The starting design is an antibody Fv that sits across a mostly helical surface of its target, a bacterial carrier domain-containing protein.

Target sequence: MSNSADRLRQAADSEDEIEHVILGHIKADFVADAACELHPETSLEGVVDSTAIMELVVWIEGVFGFTVELDDITPDNFGSVRQLARWIARNTNRKGC

Starting design: VH: QVQLQQSDAELVKPGASVKISCKASGYTLTSSLSHWVKQKPEQGLEWIGYIRPSDGETKYNEKFKGKATLTADKSSSTAYMQLNSLTSEDSAVYFCKMGSALYWGQGTTLTVSS VL: DIVMTQSQKFMSTSLGNRVSVTCKASQNVDIFLAWFQQKPGQSPKTLIYSASFLISGVPDRFTGSGSGTDFTLTINNVQSEDLAEYFCQQYDSLPFTFGGGTKLEIK

Here is the predicted structure of the unmutated complex.
């Protein structure tokens, strides 16, 4: 195993680990208000705007080591943290670093 | 390629003010939080606060309220930190950081000397 | 404020050894703990998010473990380029706080 990204592609519950990484990032870098409870199933609509989505994409590319295509930025992939984590998990197997 | 370029080192006298800049390239500085961190020799890192450029929201560590003022200019993708009423205790290296610290500026050394 | 404690300020080791840097939080921070490496004269570099997730490009000889209040950064097979100071940071709640740092030296 070379690093956490590779381990997540092969480890059980990789979606859960990716969810927590994304939640922590959004909490620290987009929404720092302790009164706002962000859960994996919460719709990202209203939490992050379209500009924030592009900033999030840059971060995803840096942390997970793959390129996000414009066609990948869809409500099915970016609608919630859970959807995003599921999509990232699929793409770390397909696109690689 | 995301880069955070900070302004040059400053040598200033006690009582003065300084404004440190942090320009992002390859990264749109609008909705994500721009954080500032202080590092003194022989001391760890201290979080100063953040600004969200899209709406100007700021939060400050209580230790830095009245000392630091954070602003941002979305059109130039630049965040700023002003430090007021400088004393020797403000001599430090100051960093901007973004993306949950995935991206750090190179640091700006501030020396406050009488 | 959540106090992050790195009880050892200095650690000495030899090339090829295994070292562990510890970090304790004064209250539960779940897994919202990051590890940074800072080499002399440089900016910090993030090694690990979420207590155990290695960022792409970080050598796999670095591992992170723990949750809640007790966290460990382990460096296996220490190399000369690992000479640095290591910091933990919690990002669970404001104000975000850092550990005091652990300087790794090679004897």
């Amino acid at each position: 195993m070379s690093n956490s990204a590779d381990r997540l592609r092969q480890a059980a519950d990789s979606e859960d680990e990716i969810e927590h990484v994304i939640l922590g990032h959004i909490k620290a870098d987009f929404v720092a208000d302790a009164a706002c409870e962000l859960h994996p199933e919460t719709s990202l609509e209203g939490v992050v705007d379209s500009t924030a989505i592009m900033e999030l994409v840059v971060w995803i590319e840096g942390v997970f080591g793959f390129t996000v295509e414009l066609d990948d930025i869809t409500p099915d992939n970016f609608g919630s943290v859970r959807q995003l984590a599921r999509w990232i998990a699929r793409n770390t197997n397909r696109k690689g670093c | 390629q995301v880069q955070l370029q900070q302004s040059d080192a400053e040598l200033v006298k006690p009582g003065a003010s300084v404004k440190i800049s942090c320009k992002a390239s390859g990264y749109t500085l609008t909705s994500s939080l721009s954080h500032w961190v202080k590092q003194k020799p022989e001391q760890g890192l201290e979080w100063i606060g953040y600004i969200r450029p899209s709406d100007g929201e700021t939060k400050y560590n209580e230790k830095f309220k009245g000392k630091a003022t954070l602003t941002a200019d979305k059109s130039s993708s630049t965040a700023y930190m002003q430090l007021n009423s400088l004393t020797s205790e403000d001599s430090a290296v100051y960093f901007c950081k973004m993306g949950s610290a995935l991206y750090w500026g190179q640091g700006t050394t501030l020396t406050v000397s009488s | 404020d959540i106090v992050m404690t790195q009880s050892q300020k200095f650690m000495s080791t030899s090339l090829g050894n295994r070292v562990s840097v510890t970090c304790k939080a004064s209250q539960n921070v779940d897994i919202f703990l990051a590890w940074f490496q800072q080499k002399p004269g440089q900016s910090p570099k993030t090694l690990i998010y979420s207590a155990s997730f290695l960022i792409s490009g970080v050598p796999d000889r670095f591992t992170g473990s723990g949750s809640g209040t007790d966290f460990t950064l382990t460096i296996n097979n220490v190399q000369s380029e690992d000479l640095a100071e290591y910091f933990c940071q919690q990002y669970d709640s404001l104000p975000f706080t850092f550990g005091g740092g652990t300087k790794l030296e090679i004897k």

Numbering is sequential along each chain, and residues without a heavy-chain or light-chain label belong to the target. The heavy chain hydrogen-bonds to the acidic Asp29, Asp49 and Glu55, the light chain lies along the helix from His20 to Ala28, and both reach a hydrophobic patch around Trp59 and Val63. All structures, and whether each change helps or harms binding, come from computation and have not been checked by experiment.

The first candidate is heavy-chain Y27R+L29E+L33R+Y103H. In that order, the original residues rest on Glu55 and Val58, graze Glu55, lie against Asp29 and Phe30, and hydrogen-bond to the Val58 backbone. The combination is predicted to weaken binding. It cannot be placed reliably on the target, so contacts offer no explanation.

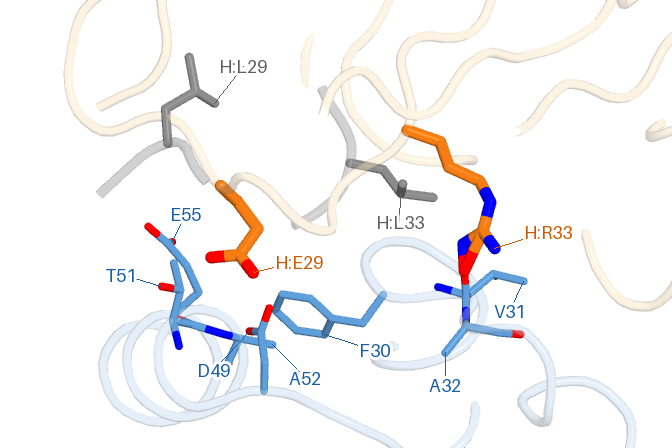
Heavy-chain L33R+L29E near Phe30 and Glu55, with old side chains in gray, new ones in orange and target residues in blue. The close-ups each come from a single predicted structure, whose polar contacts are dashed; the description keeps to bonds found in a majority of the models.

Heavy-chain R52F comes with light-chain S56L+Y91L. The arginine hydrogen-bonds to the Phe30 backbone, the serine meets Val63 and Phe64, and the tyrosine covers Gly24 and Ala28. These changes are expected to reduce affinity sharply. The resulting pose is uncertain, and no single change can be blamed.

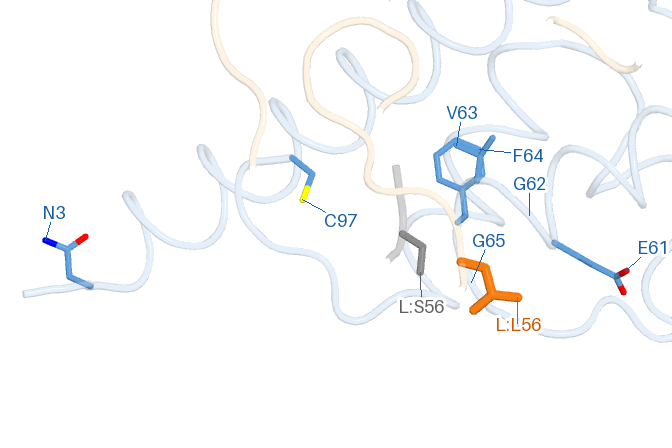
Light-chain S56L beside Val63, Phe64 and Gly65.

Heavy-chain S31D replaces a serine that hydrogen-bonds to Asp49, touches Ala52 and bonds through its backbone to Glu55. This change alone is predicted to destabilize the complex severely. No dependable pose emerges, but repulsion between the new carboxylate and the two acidic neighbors is a likely cause.

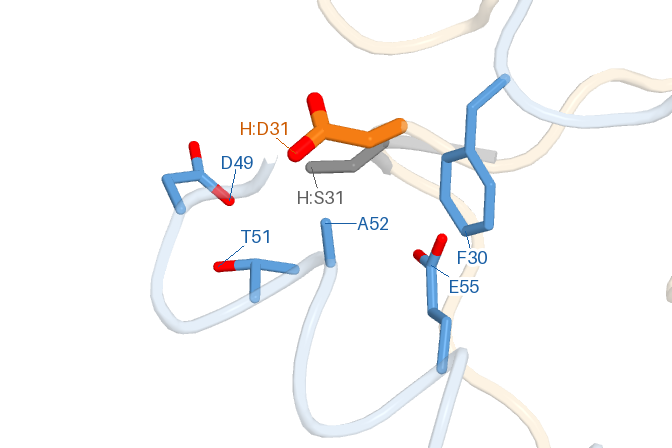
Heavy-chain S31D near Asp49, Ala52 and Glu55.

Light-chain F96M swaps a ring resting on Ala28 for a flexible side chain. Predicted affinity stays about level, and the starting design remains the current lead. The methionine finds no lasting contact and the pose shifts. Gains elsewhere, such as a hydrogen bond from heavy-chain Ser32 to Asp29, may offset lost heavy-chain contacts with Glu55 and Val58.

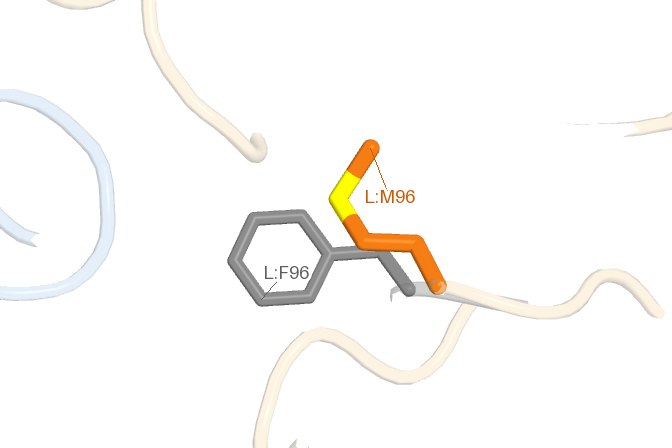
Light-chain F96M, with the old binder laid onto the new pose.

The next candidate joins heavy-chain S32T to light-chain I31L+F32Y. The serine touches Phe30 and hydrogen-bonds to Glu55, while the isoleucine meets His20 and the phenylalanine Gly24. The set is predicted to strengthen binding and becomes the current lead. Heavy-chain Thr32 keeps the Glu55 bonds and leans on Asp29, which gains a hydrogen bond from heavy-chain His35. Both light-chain replacements keep their partners. Threonine may help by adding a methyl group while retaining the hydroxyl, though its effect is not isolated.

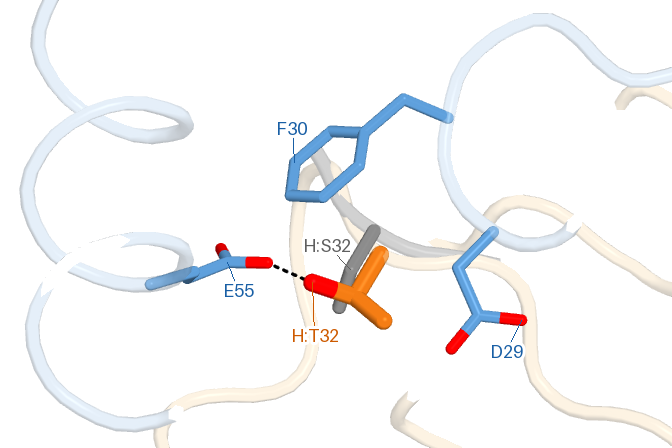
Heavy-chain S32T among Asp29, Phe30 and Glu55.

Heavy-chain G99F adds a side chain where glycine offers only backbone hydrogen bonds to Asp29 and Trp59. It is expected to enhance affinity and is carried forward. The ring lies against Glu55, Val58 and Trp59. Burying this surface probably outweighs the loss of the glycine's bonds and of the side-chain bonds from heavy-chain Thr32 to Glu55 and heavy-chain His35 to Asp29.

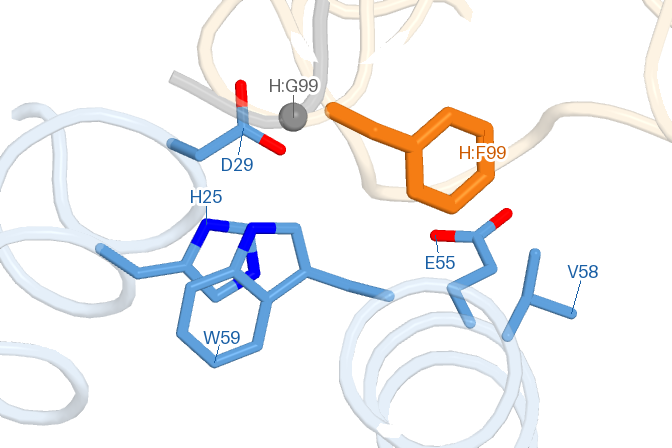
Heavy-chain G99F with Asp29, Glu55, Val58 and Trp59.

Heavy-chain L33F+F99L is combined with light-chain L31F+S56N. On the heavy chain, the outgoing leucine contacts Asp29 and the phenylalanine covers Glu55, Val58 and Trp59; on the light chain, the leucine meets His20 and the serine Val63 and Phe64. Predicted to stabilize the complex, this candidate becomes the current lead. Heavy-chain Phe33 spans Ala28 through Ala32 and keeps the backbone bond to Asp29, while heavy-chain Leu99 touches Val58 and restores its position's backbone bond to Asp29. Light-chain Phe31 stays on His20, and light-chain Asn56 also reaches Gly65. The broader packing plausibly helps, but the credit belongs to the set.

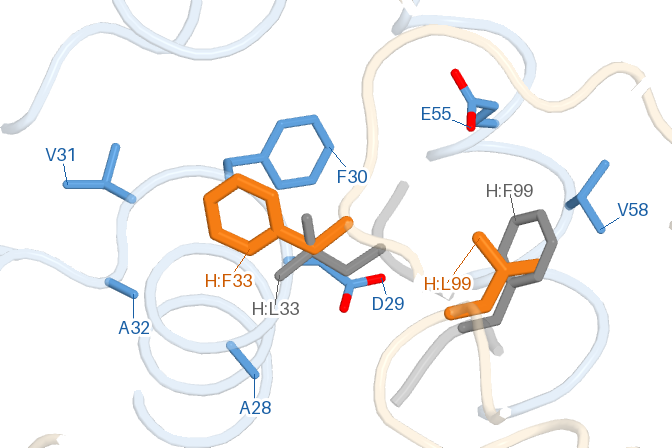
Heavy-chain L33F+F99L with Ala28 through Ala32, Glu55 and Val58.

Heavy-chain Y27P+F33L with light-chain I55Q alters the tyrosine on Glu55 and Val58, the ring spanning Ala28 through Ala32, and an isoleucine that brushes Gly62 and Val63. Binding is predicted to weaken greatly. The proline retains only Val58, the leucine reaches only Asp29 and Phe30, and the glutamine skims Val63. Lost aromatic coverage is a likely reason, and proline may also strain the loop.

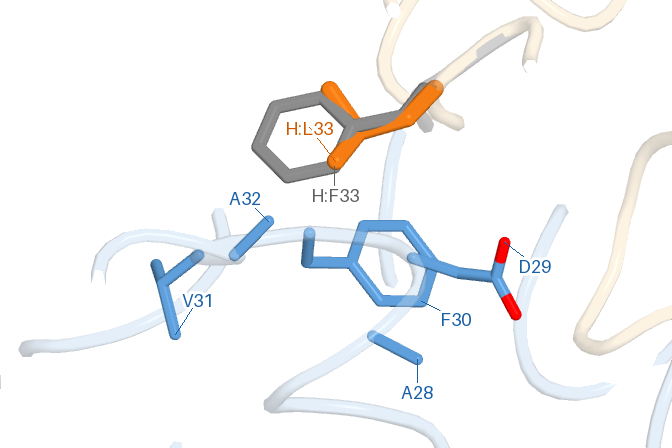
Heavy-chain F33L along Ala28 through Ala32.

Heavy-chain M98N changes a residue in marginal contact with Asp29. Affinity is expected to be essentially unchanged, so the current lead stays. The asparagine is just as peripheral, which probably explains the indifference.

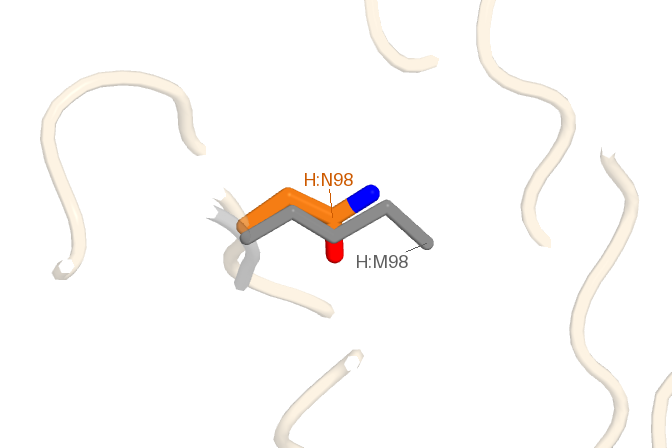
The old and new side chains of heavy-chain M98N.

Heavy-chain F33Q+Y50E+L99H is paired with light-chain N56I. The phenylalanine covers Ala28 through Ala32, the tyrosine Ala32, the leucine Val58, and the asparagine Phe64 and Gly65. The prediction is a strongly destabilized complex. The glutamine holds only Asp29, the glutamate leaves Ala32, and the histidine meets Trp59 instead of Val58, while the isoleucine adds packing on Val63. Light-chain Tyr49 also loses its hydrogen bond to Trp59. Backbone bonds at the changed positions survive, which suggests that lost nonpolar packing is the main cost.

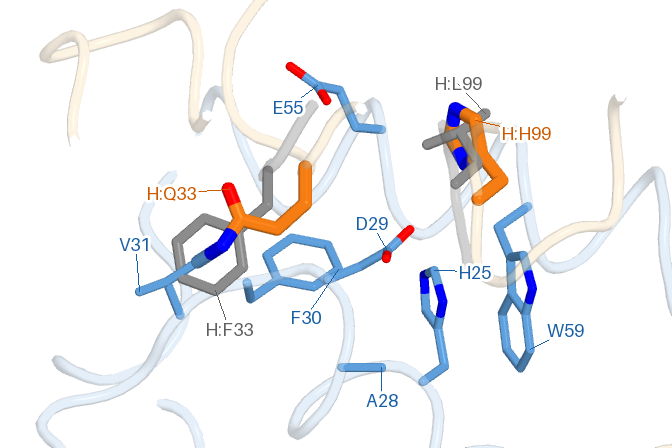
Heavy-chain F33Q+L99H near Asp29, Phe30 and Trp59.

Heavy-chain L99M+L102F with light-chain F53Y replaces the leucine on Val58, another on Trp59, Gly62 and Val63, and a phenylalanine on Val21 and Phe64. This candidate is expected to reduce affinity. The methionine adds Glu55 and Trp59 and the tyrosine adds Ile18, but heavy-chain Phe102 gives up Trp59. The larger ring may fit poorly, though these mixed contacts do not clearly explain the result.

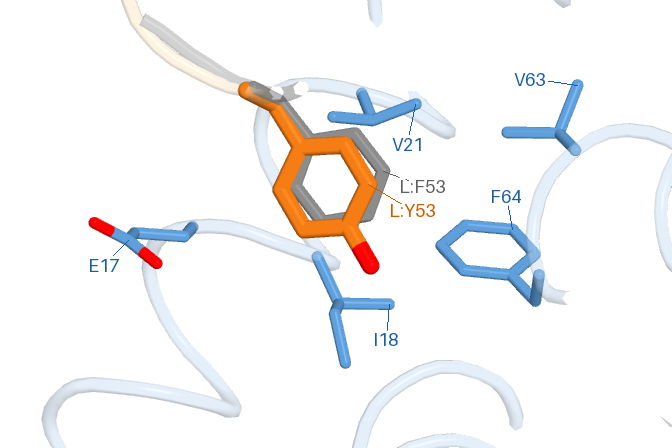
Light-chain F53Y beside Ile18, Val21 and Phe64.

In light-chain F31L+S50R+S52Q+L94R, the old residues respectively touch His20, hydrogen-bond to the His20 and Val21 backbones, graze Glu17 and rest on Ala32. Weaker binding is predicted. Light-chain Leu31 loses steady contact, and light-chain Arg50 touches the helix without the serine's hydrogen bonds. Light-chain Arg94 gains a bond to the Lys27 backbone, but contacts with Gly24 and Ala28 are lost elsewhere, suggesting that the Fv sits less snugly on this helix.

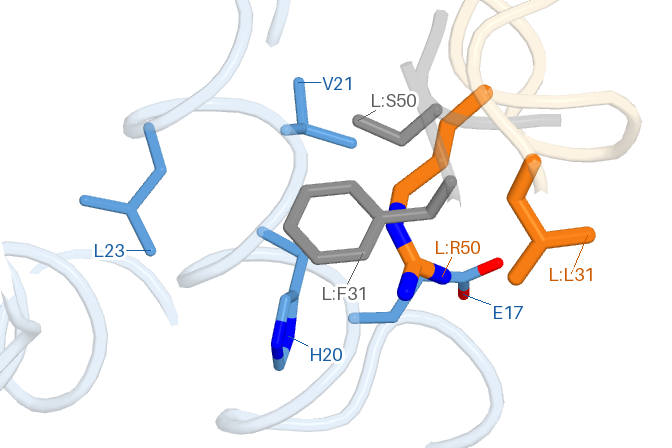
Light-chain S50R+F31L near Glu17, His20 and Val21.

Heavy-chain H35W+L102N accompanies light-chain S50M+N56K. The histidine bonds to the Ala28 backbone, the leucine covers Trp59, Gly62 and Val63, the serine bonds to His20 and Val21, and the asparagine meets Val63 through Gly65. A steep reduction in affinity is expected. The placement is unresolved, though crowding at the helix and a polar group on the hydrophobic patch are both plausible causes.

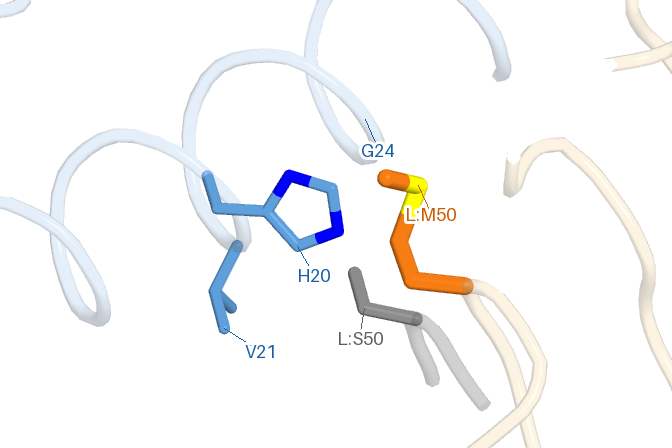
Light-chain S50M next to His20, Val21 and Gly24.

Heavy-chain L99V+S100K+Y103R with light-chain F31Y changes the leucine on Val58, a serine bonded to His25 and Asp29, a tyrosine now just brushing Gly62, and the ring on His20. Together they are predicted to destabilize the complex markedly. The new contacts cannot be trusted, but lysine may be too long for the serine's site.

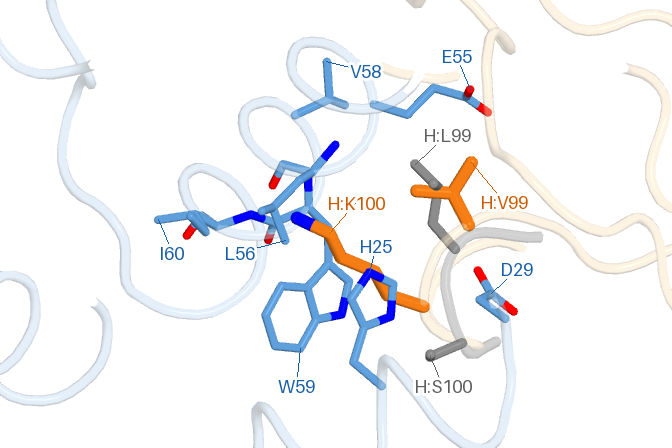
Heavy-chain S100K+L99V laid onto the earlier design's pose, near His25, Asp29 and Val58.

Heavy-chain P53I comes with light-chain F53Y+N56S+Y91T. The proline has no stable target contact, the phenylalanine meets Val21 and Phe64, the asparagine Val63 through Gly65, and the tyrosine Gly24. Predicted binding hardly moves, and the current lead is kept. Light-chain Tyr53 holds the same partners and light-chain Ser56 keeps the backbone bond to Val63, while light-chain Thr91 leaves Gly24. A salt bridge from light-chain Asp92 to Lys27 may compensate for that loss and for some at Glu55.

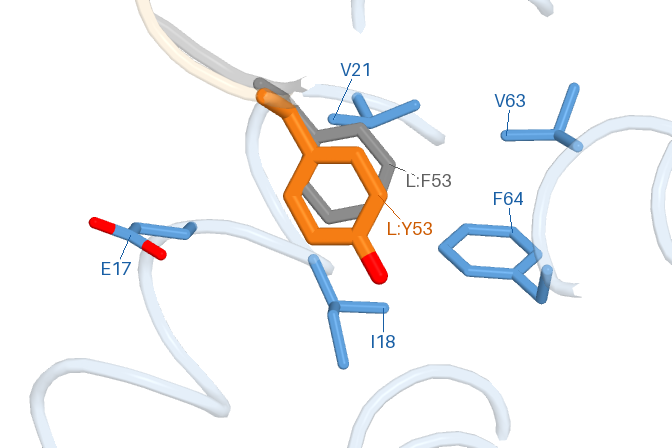
Light-chain F53Y with Val21, Val63 and Phe64.

Heavy-chain R52P is joined by light-chain F31M+Y49R+D92L. The arginine bonds to the Phe30 backbone, the phenylalanine meets His20, the tyrosine lies against Val21, Trp59 and Val63, and the aspartate's backbone bonds to Lys27. The set is predicted to weaken binding drastically. No clear pose results; a lost backbone contact and a charge on the hydrophobic patch could both contribute.

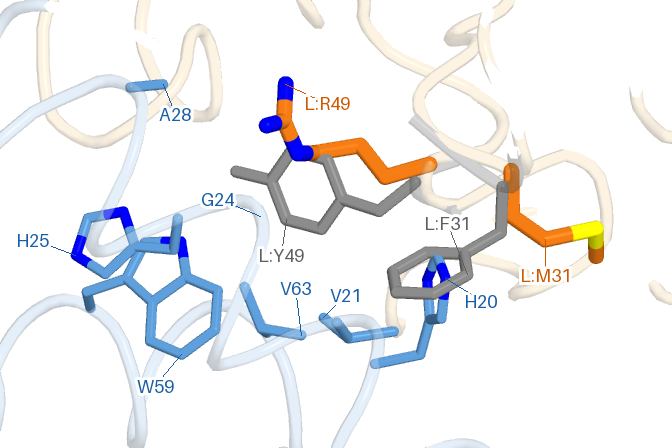
Light-chain Y49R+F31M near His20, Val21, Trp59 and Val63.

Heavy-chain R52W+S100T+L102V replaces the arginine bonded to Phe30, the serine bonded to His25 and Asp29, and the leucine over Trp59, Gly62 and Val63. It is expected to reduce affinity substantially, and its position on the target is uncertain. Every replacement of heavy-chain Arg52 accompanies a large predicted loss, hinting that it matters, although it is never changed alone.

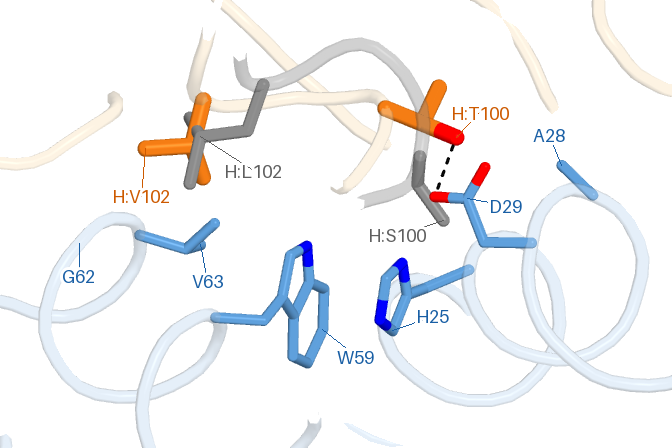
Heavy-chain S100T+L102V with His25, Asp29, Trp59 and Val63.

The best design overall carries heavy-chain S32T+L33F+G99L and light-chain I31F+F32Y+S56N. It is predicted to bind far more strongly than the starting design, and its interface is modelled with confidence.

Final design: VH: QVQLQQSDAELVKPGASVKISCKASGYTLTSTFSHWVKQKPEQGLEWIGYIRPSDGETKYNEKFKGKATLTADKSSSTAYMQLNSLTSEDSAVYFCKMLSALYWGQGTTLTVSS VL: DIVMTQSQKFMSTSLGNRVSVTCKASQNVDFYLAWFQQKPGQSPKTLIYSASFLINGVPDRFTGSGSGTDFTLTINNVQSEDLAEYFCQQYDSLPFTFGGGTKLEIK

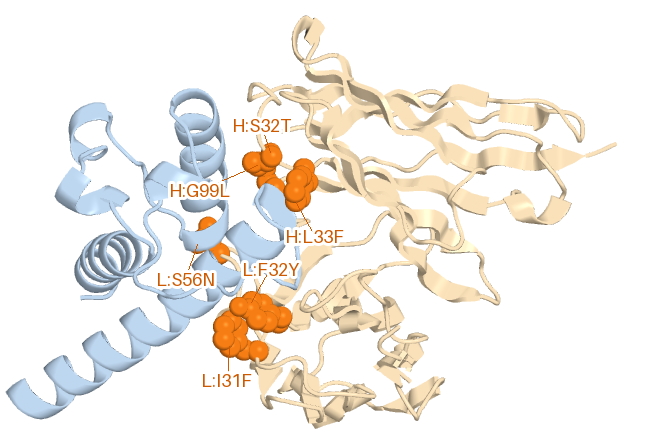
The whole final complex, with the target in pale blue, the binder in pale orange and side chains that differ from the start as orange spheres.

The predictions favor a hydrogen-bonded center surrounded by close nonpolar packing. Small hydroxyl side chains at heavy-chain positions 30 to 32 and 100 suit the region around Glu55, Asp29 and His25. Heavy-chain His35 and Arg52 and light-chain Ser50 bond to the target's backbone and appear worth keeping.

For packing, they favor an aromatic ring at heavy-chain position 33 across Ala28 through Ala32, and leucine or phenylalanine at heavy-chain position 99 against Val58. Heavy-chain Leu102 and aromatic rings at light-chain positions 49 and 53 cover the patch formed by Val21, Trp59, Val63 and Phe64, while rings at light-chain positions 31 and 32 line the helix at His20 and Gly24.

The clearest thing to avoid is a negative charge at heavy-chain position 31, beside Asp49 and Glu55. Less certainly, because the evidence comes from combined changes, the predictions also disfavor polar or charged replacements for the central packing residues, and bulky side chains where a serine fits closely against the helix.